Interviewer: What is the target, and where does the binder sit?

Designer: The target is a T9SS type A sorting domain-containing protein from Paramuribaculum intestinale. The binder, a nanobody, is modelled against a patch of strands and their adjoining loops.

Interviewer: Here is the target sequence: MPDIMVGEGMLTLNAATGKSETFHIYGITGQLIKRLEIKAGDSAQLELQRGVYIVKCSHWARKIMVK

And the starting nanobody: QVQLQESGGGLVQPGGSLRLSCAASGFTSSNAFMSWVRQAPGEGREWVSDILTRTGATYYADSVKGRFTIARDNVKNTLYLLMDSLKSDDTAVYYCARLDLDGLLDRHGKEHWGQGTQVTVSS

How do they meet?

Designer: The binder's CDR2 lies by the target loop carrying Thr29 and Gly30, CDR1 reaches target Ile54, and CDR3 follows the target strand around Lys63. Numbering runs sequentially along each chain, without an antibody scheme. Nothing here is measured; structures and binding effects are all predictions.

Interviewer: With that design as the template, would Glu111 to Ile make the binder better?

Designer: Probably not; the prediction is worse. In CDR3, Glu111 rests against target Trp60 and Ala61 and hydrogen-bonds to the Ala61 backbone. An isoleucine side chain cannot make that bond, which may be why this candidate has no reliable placement.

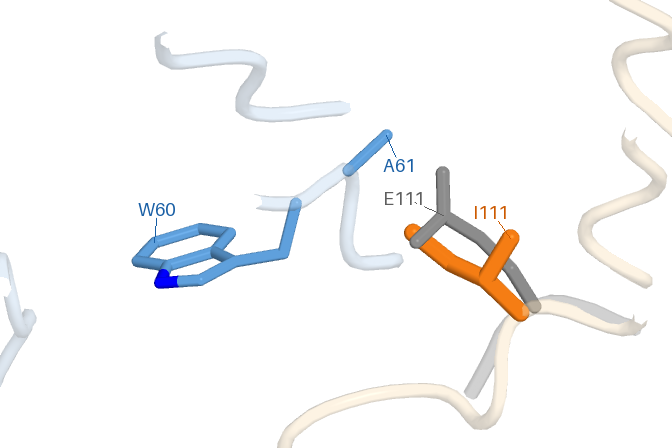
Glu111 to Ile, overlaid on the earlier pose, with the old side chain gray, the new one orange and target Trp60 and Ala61 blue. In every panel, a dashed line is a polar contact in that particular model; the text goes by what most predictions agree on, which may be fewer bonds.

Interviewer: Is binding preserved, improved or reduced following Phe33 to Leu, Tyr59 to Thr and Gly103 to Trp?

Designer: Reduced, the model predicts, with no settled pose. Binder Phe33 and Tyr59 both touch target Tyr26, while Gly103 bonds through its backbone to target Lys63. Removing two rings or crowding CDR3 could each be responsible.

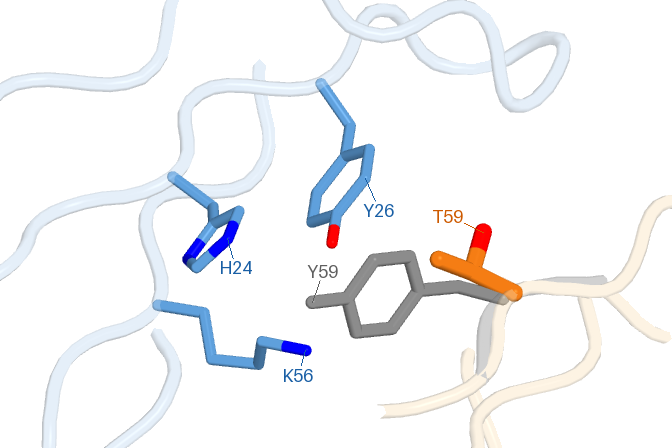
Tyr59 to Thr, overlaid on the earlier pose, near target His24, Tyr26 and Lys56.

Interviewer: How do Leu99 to Phe, Arg107 to Gln and Glu111 to Tyr alter recognition?

Designer: Predicted recognition worsens, and the pose becomes uncertain. Leu99 and Glu111 together cover target Trp60 through Lys63, whereas Arg107 has no lasting contact. Two added rings may fit poorly there, though the effects cannot be separated.

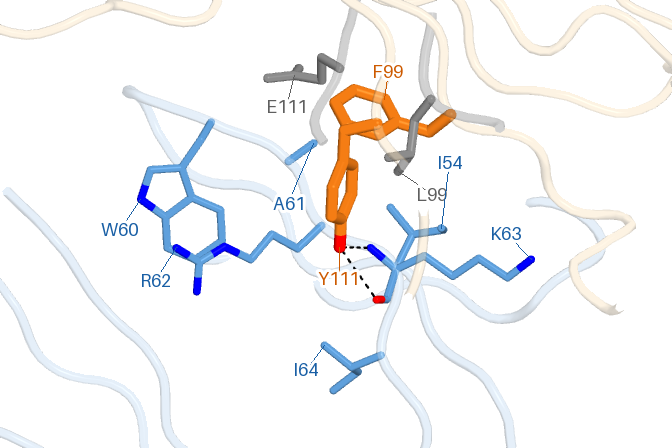
Glu111 to Tyr and Leu99 to Phe, with target Ile54 and Trp60 through Ile64.

Interviewer: Rate Asp106 to Gly as a modification.

Designer: Beneficial, most likely, by prediction. Asp106 in CDR3 only grazes target Val6, Ile64 and Met65, but glycine forms a hydrogen bond between its backbone and that of target Lys63. Glycine allows backbone angles other residues resist, which may let the loop meet the strand. Although binder Leu99 loses contact with Lys63, this becomes the template.

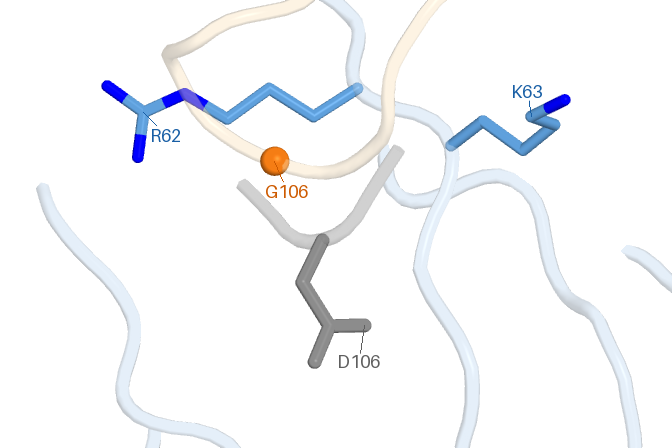
Asp106 to Gly by target Arg62 and Lys63, with the old binder overlaid on the new pose.

Interviewer: What does Leu99 to Ile do to affinity?

Designer: It lowers predicted affinity sharply. Leu99 lies against target Ala61 and Arg62, and the candidate finds no dependable pose. Isoleucine is the same size but branches nearer the backbone, so shape seems to matter beyond hydrophobicity.

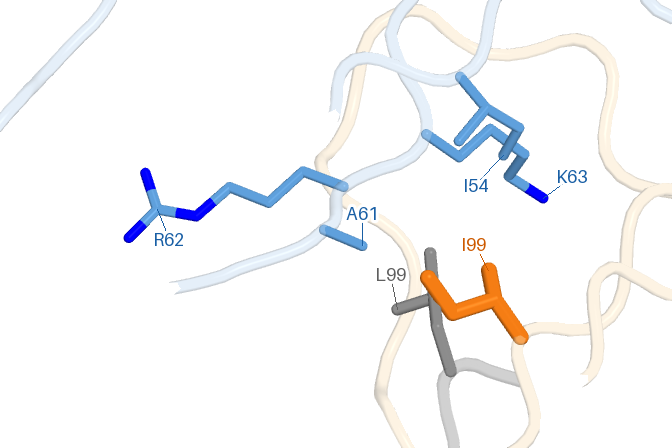
Leu99 to Ile, with target Ile54, Ala61, Arg62 and Lys63.

Interviewer: Would Leu52 to Phe, Leu104 to Asp and Leu105 to Glu make the binder better?

Designer: Probably, yes, by a large predicted margin. In CDR2, Phe52 keeps leucine's contacts with target Thr29, Gly30 and Ile54 and adds Tyr26 and Ile28. In CDR3, Leu104 brushes target Lys63 and Leu105 lies on Lys63 through Met65, while neither acid holds a contact. The broader ring is a plausible cause, but the acids may contribute. All three enter the template.

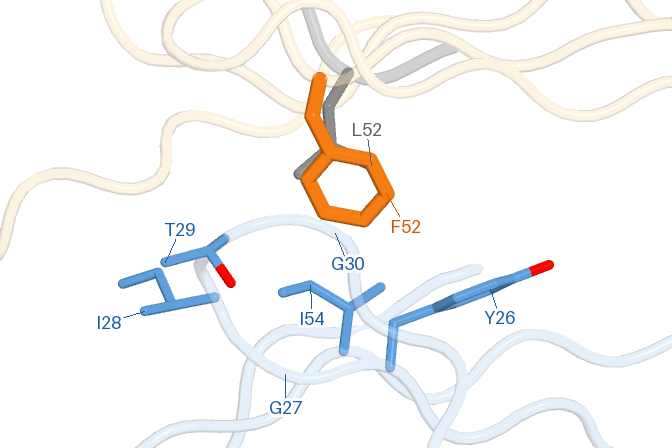
Leu52 to Phe, with target Tyr26 through Gly30 and Ile54.

Interviewer: Is binding preserved, improved or reduced after Asp50 to Trp, Ala57 to Gln and Leu101 to Tyr?

Designer: Greatly reduced in the prediction, leaving no trustworthy pose. Tryptophan cannot replace Asp50's salt bridge to target Lys56. Larger side chains may also crowd the places where Ala57 meets target Gly30 and Leu101 meets target Ile28 and Ile54.

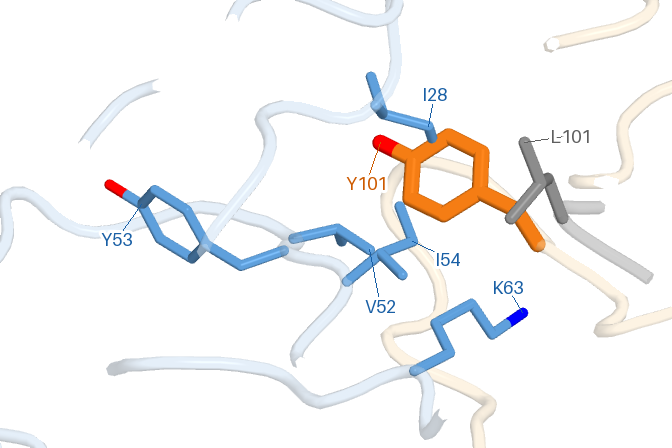
Leu101 to Tyr, overlaid on the earlier pose, near target Ile28, Ile54 and Lys63.

Interviewer: How does Tyr59 to Ser alter recognition?

Designer: Modelled recognition worsens. Tyr59 in CDR2 leans on target Tyr26 and Leu32 and hydrogen-bonds to the backbone of Gly30 and Leu32. Serine scarcely reaches target Tyr26 and Lys56, so it is probably too short to cover this surface.

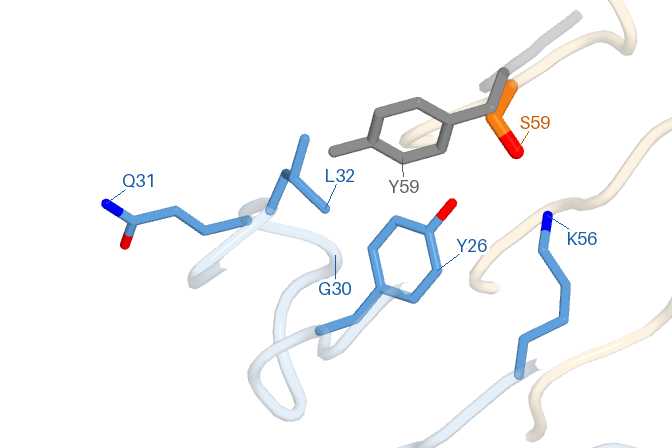
Tyr59 to Ser, with target Tyr26, Gly30, Leu32 and Lys56.

Interviewer: Rate Tyr59 to Phe, Leu101 to His and Gly109 to Tyr together.

Designer: Very harmful, most likely; the computed pose is unreliable. Phenylalanine lacks Tyr59's hydrogen-bonding hydroxyl, and histidine brings polarity to target Ile28 and Ile54. A bulky tyrosine could also disturb Gly109's backbone pairing with target Lys63. No single mutation can be blamed.

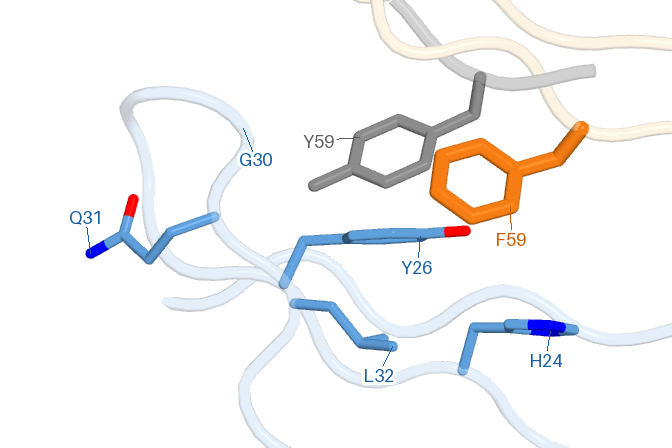
Tyr59 to Phe, with target His24, Tyr26, Gly30 and Leu32.

Interviewer: What do Phe52 to His, Asp100 to Met and Leu101 to Gln do to affinity?

Designer: They lower expected affinity steeply, and no clear pose emerges. Asp100 only skims target Lys63, but Phe52 and Leu101 both press on target Ile28 and Ile54. Making both more polar plausibly deprives those isoleucines of their hydrophobic partners.

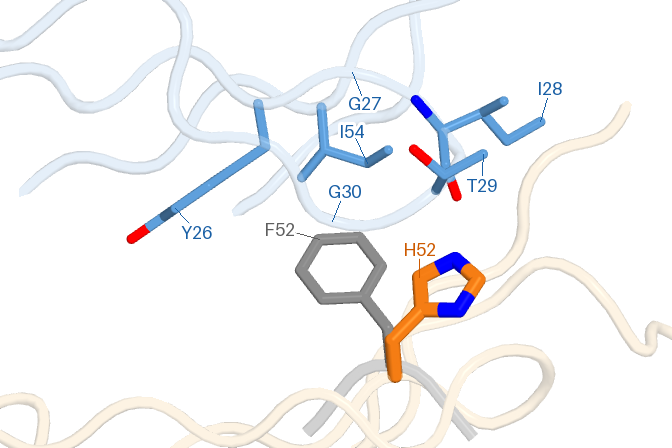
Phe52 to His, overlaid on the earlier pose, near target Tyr26 through Gly30 and Ile54.

Interviewer: Would Phe52 to Trp, Thr55 to Leu and His108 to Val make the binder better?

Designer: Probably not; it looks far worse in the model, with its placement unresolved. Tryptophan may be too large for Phe52's seat on the target loop. Leucine cannot supply Thr55's hydrogen bond to the target Thr29 backbone, and valine may not reproduce His108's contact with target Ile64.

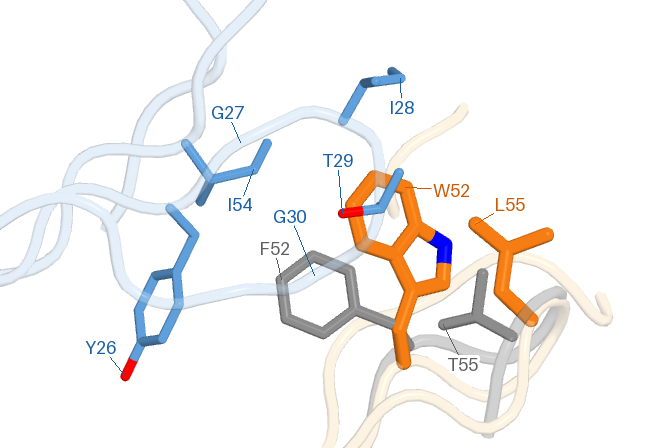
Phe52 to Trp and Thr55 to Leu, with target Tyr26 through Gly30 and Ile54.

Interviewer: Is binding preserved, improved or reduced following His108 to Gly?

Designer: Predicted binding is reduced. His108 in CDR3 rests on target Ile64, and glycine trades that for a backbone hydrogen bond with target Lys63. The bond apparently does not repay the lost packing. Unlike Asp106, this side chain makes a firm contact.

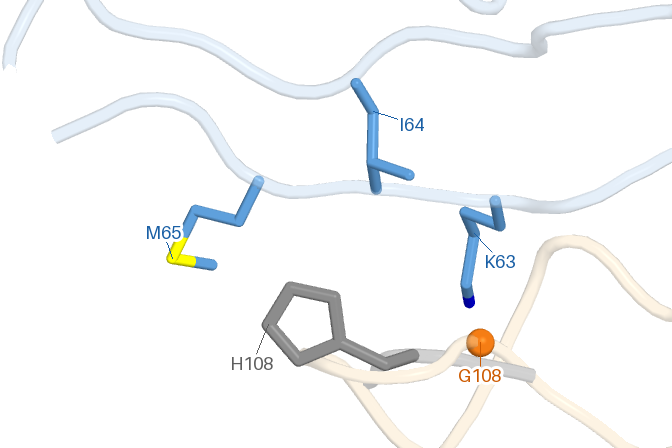
His108 to Gly, with target Lys63, Ile64 and Met65.

Interviewer: How does Phe52 to Asp alter recognition?

Designer: Computed recognition worsens greatly, without a convincing pose. The ring spanning target Tyr26, Ile28 through Gly30 and Ile54 gives way to a short acid. That likely sacrifices packing and puts a charge where shedding water is costly.

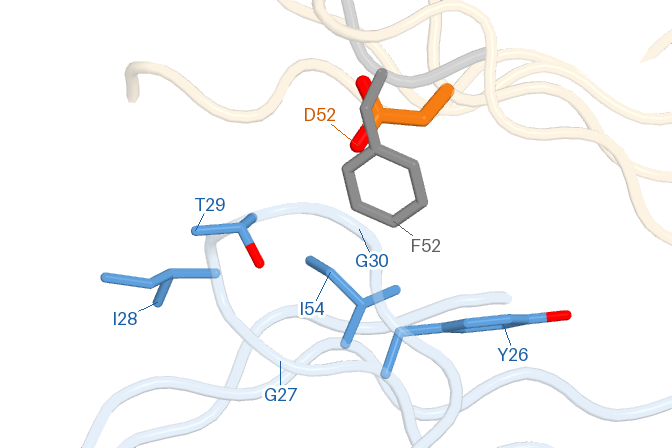
Phe52 to Asp, with target Tyr26 through Gly30 and Ile54.

Interviewer: Rate Tyr59 to Leu.

Designer: Most likely beneficial, according to the model, and it joins the template. Leucine stays against target Tyr26 but gives up tyrosine's Leu32 contact and hydrogen bonds. Elsewhere, binder His108 gains target Val6, while Ala57 leaves target Gly30 and Glu111 loses its bond to target Ala61. These contacts do not readily explain the gain, though the contrast with serine suggests that nonpolar bulk matters here.

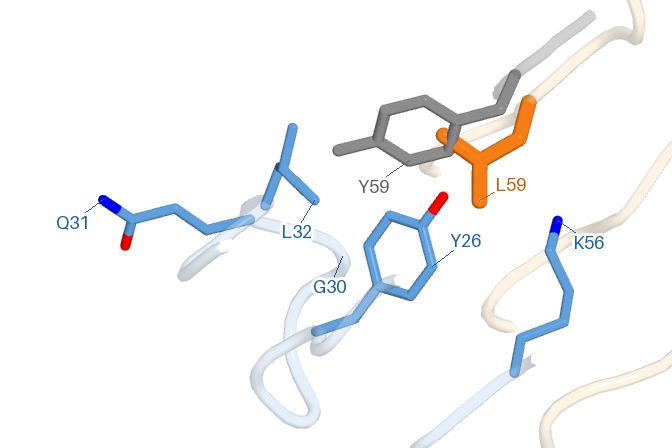
Tyr59 to Leu, with target Tyr26, Gly30, Leu32 and Lys56.

Interviewer: What does Phe33 to Leu alone do to affinity?

Designer: It lowers predicted affinity a great deal. Phe33 in CDR1 sits on target Ile54, which leucine hardly reaches. The framework contacts also change: binder Arg45 and Trp47 lose target His59, and Trp47 loses Trp60. New hydrogen bonds to target Tyr26 and Lys56 do not compensate, so the ring may help position the whole binding face.

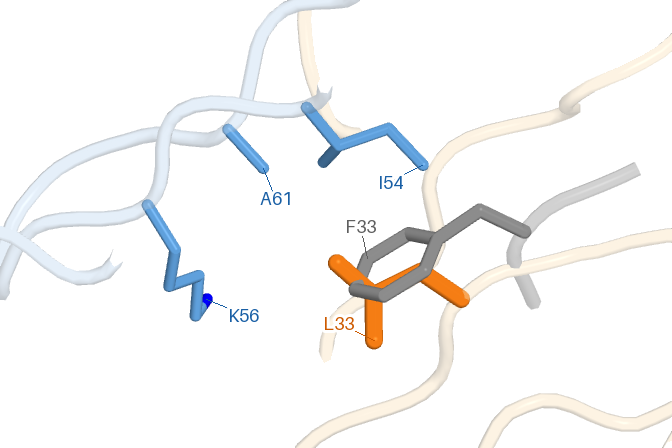
Phe33 to Leu, with target Ile54, Lys56 and Ala61.

Interviewer: Would Leu101 to Gln make the binder better?

Designer: Probably not; the prediction is far worse. Leu101 in CDR3 covers target Ile54, and with glutamine the binder cannot be placed reliably. The two are similar in size, which points to the polar amide as a poor partner for that hydrocarbon surface.

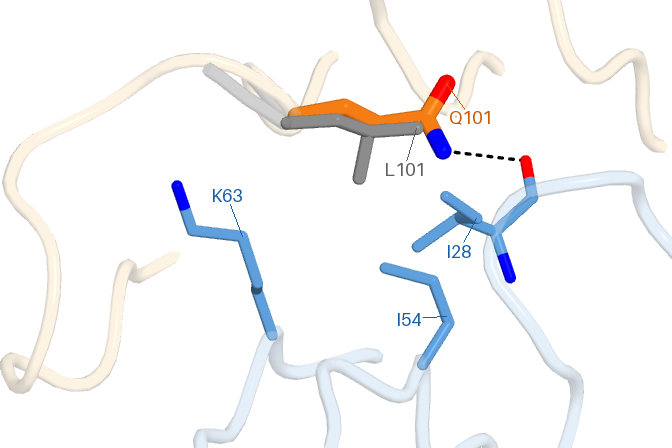
Leu101 to Gln, with target Ile28, Ile54 and Lys63.

Interviewer: Is binding preserved, improved or reduced with Leu101 to Glu?

Designer: Strongly reduced in the model, again with no settled pose. Glutamate could in principle pair with nearby target Lys63, but any such attraction seems unable to replace leucine's hydrophobic contact with Ile54.

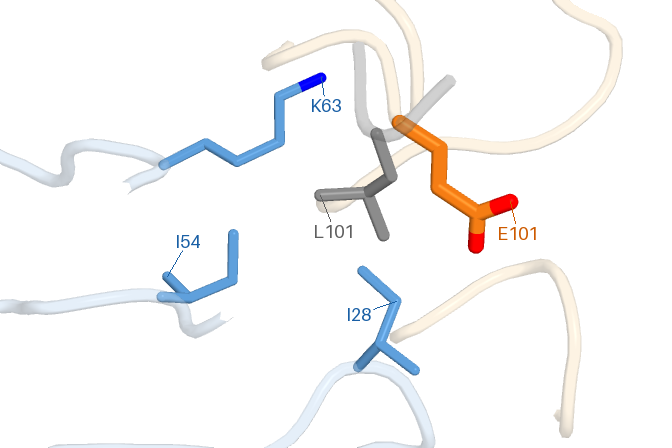
Leu101 to Glu, with target Ile28, Ile54 and Lys63.

Interviewer: How do Leu99 to Gln, His108 to Pro and Glu111 to Val alter recognition?

Designer: Predicted recognition worsens severely, and the pose is doubtful. Leu99 meets target Ile54, Arg62 and Lys63, His108 meets target Val6 and Ile64, and Glu111 meets target Ala61. Added polarity, proline's restricted backbone and valine's shorter reach could each loosen CDR3 from the strand.

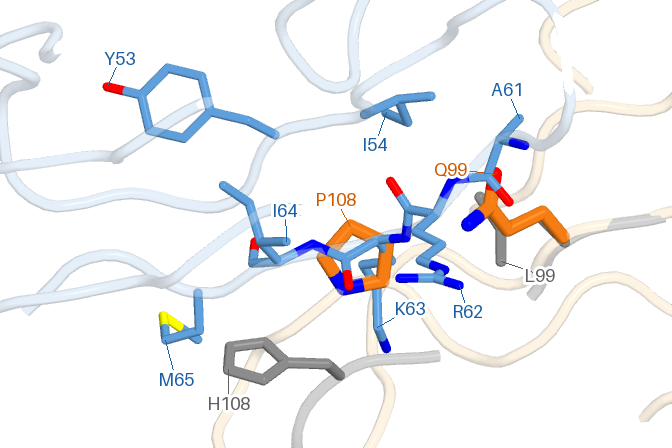
His108 to Pro and Leu99 to Gln, overlaid on the earlier pose, near target Ile54 and Ala61 through Met65.

Interviewer: Which candidate ranks best overall?

Designer: The one carrying Leu52 to Phe, Tyr59 to Leu, Leu104 to Asp, Leu105 to Glu and Asp106 to Gly. It ranks far above the start, with a confidently predicted interface.

Its sequence is: QVQLQESGGGLVQPGGSLRLSCAASGFTSSNAFMSWVRQAPGEGREWVSDIFTRTGATLYADSVKGRFTIARDNVKNTLYLLMDSLKSDDTAVYYCARLDLDGDEGRHGKEHWGQGTQVTVSS

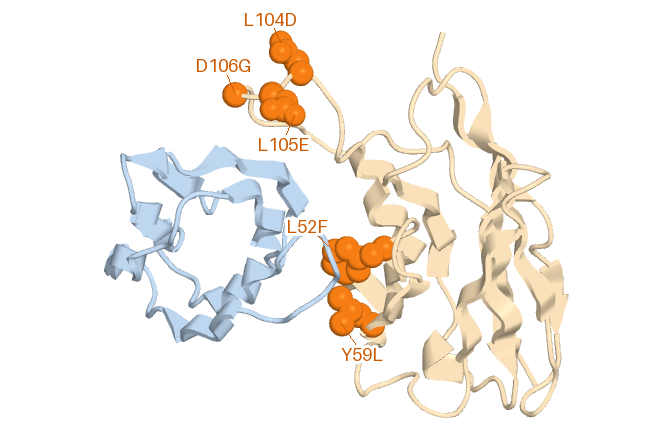
The whole final complex, with the target pale blue, the binder pale orange and side chains that differ from the start as orange spheres.

Interviewer: What does this target want from a binder?

Designer: The predictions favor a closely fitted hydrophobic cluster around target Ile54, made of binder Phe33, Phe52, Leu99 and Leu101, with Leu59 against target Tyr26. Around it, the favored design keeps Asp50's salt bridge to target Lys56, Trp47 against target Lys56, His59 and Trp60, and hydrogen bonds from Thr55 and Arg45 to the target backbone at Thr29 and His59.

Along the target's Lys63 strand, they favor a CDR3 with glycine at 106, backbone pairing through Gly109, and side chains that reach the surface, as His108 and Glu111 do. They disfavor polar or charged replacements in the cluster, a smaller side chain at binder position 33, branching near the backbone at 99, and very small residues at 59 or 108. Larger rings at 52, 99 and 101 also look unpromising, though that evidence comes only from combined mutations.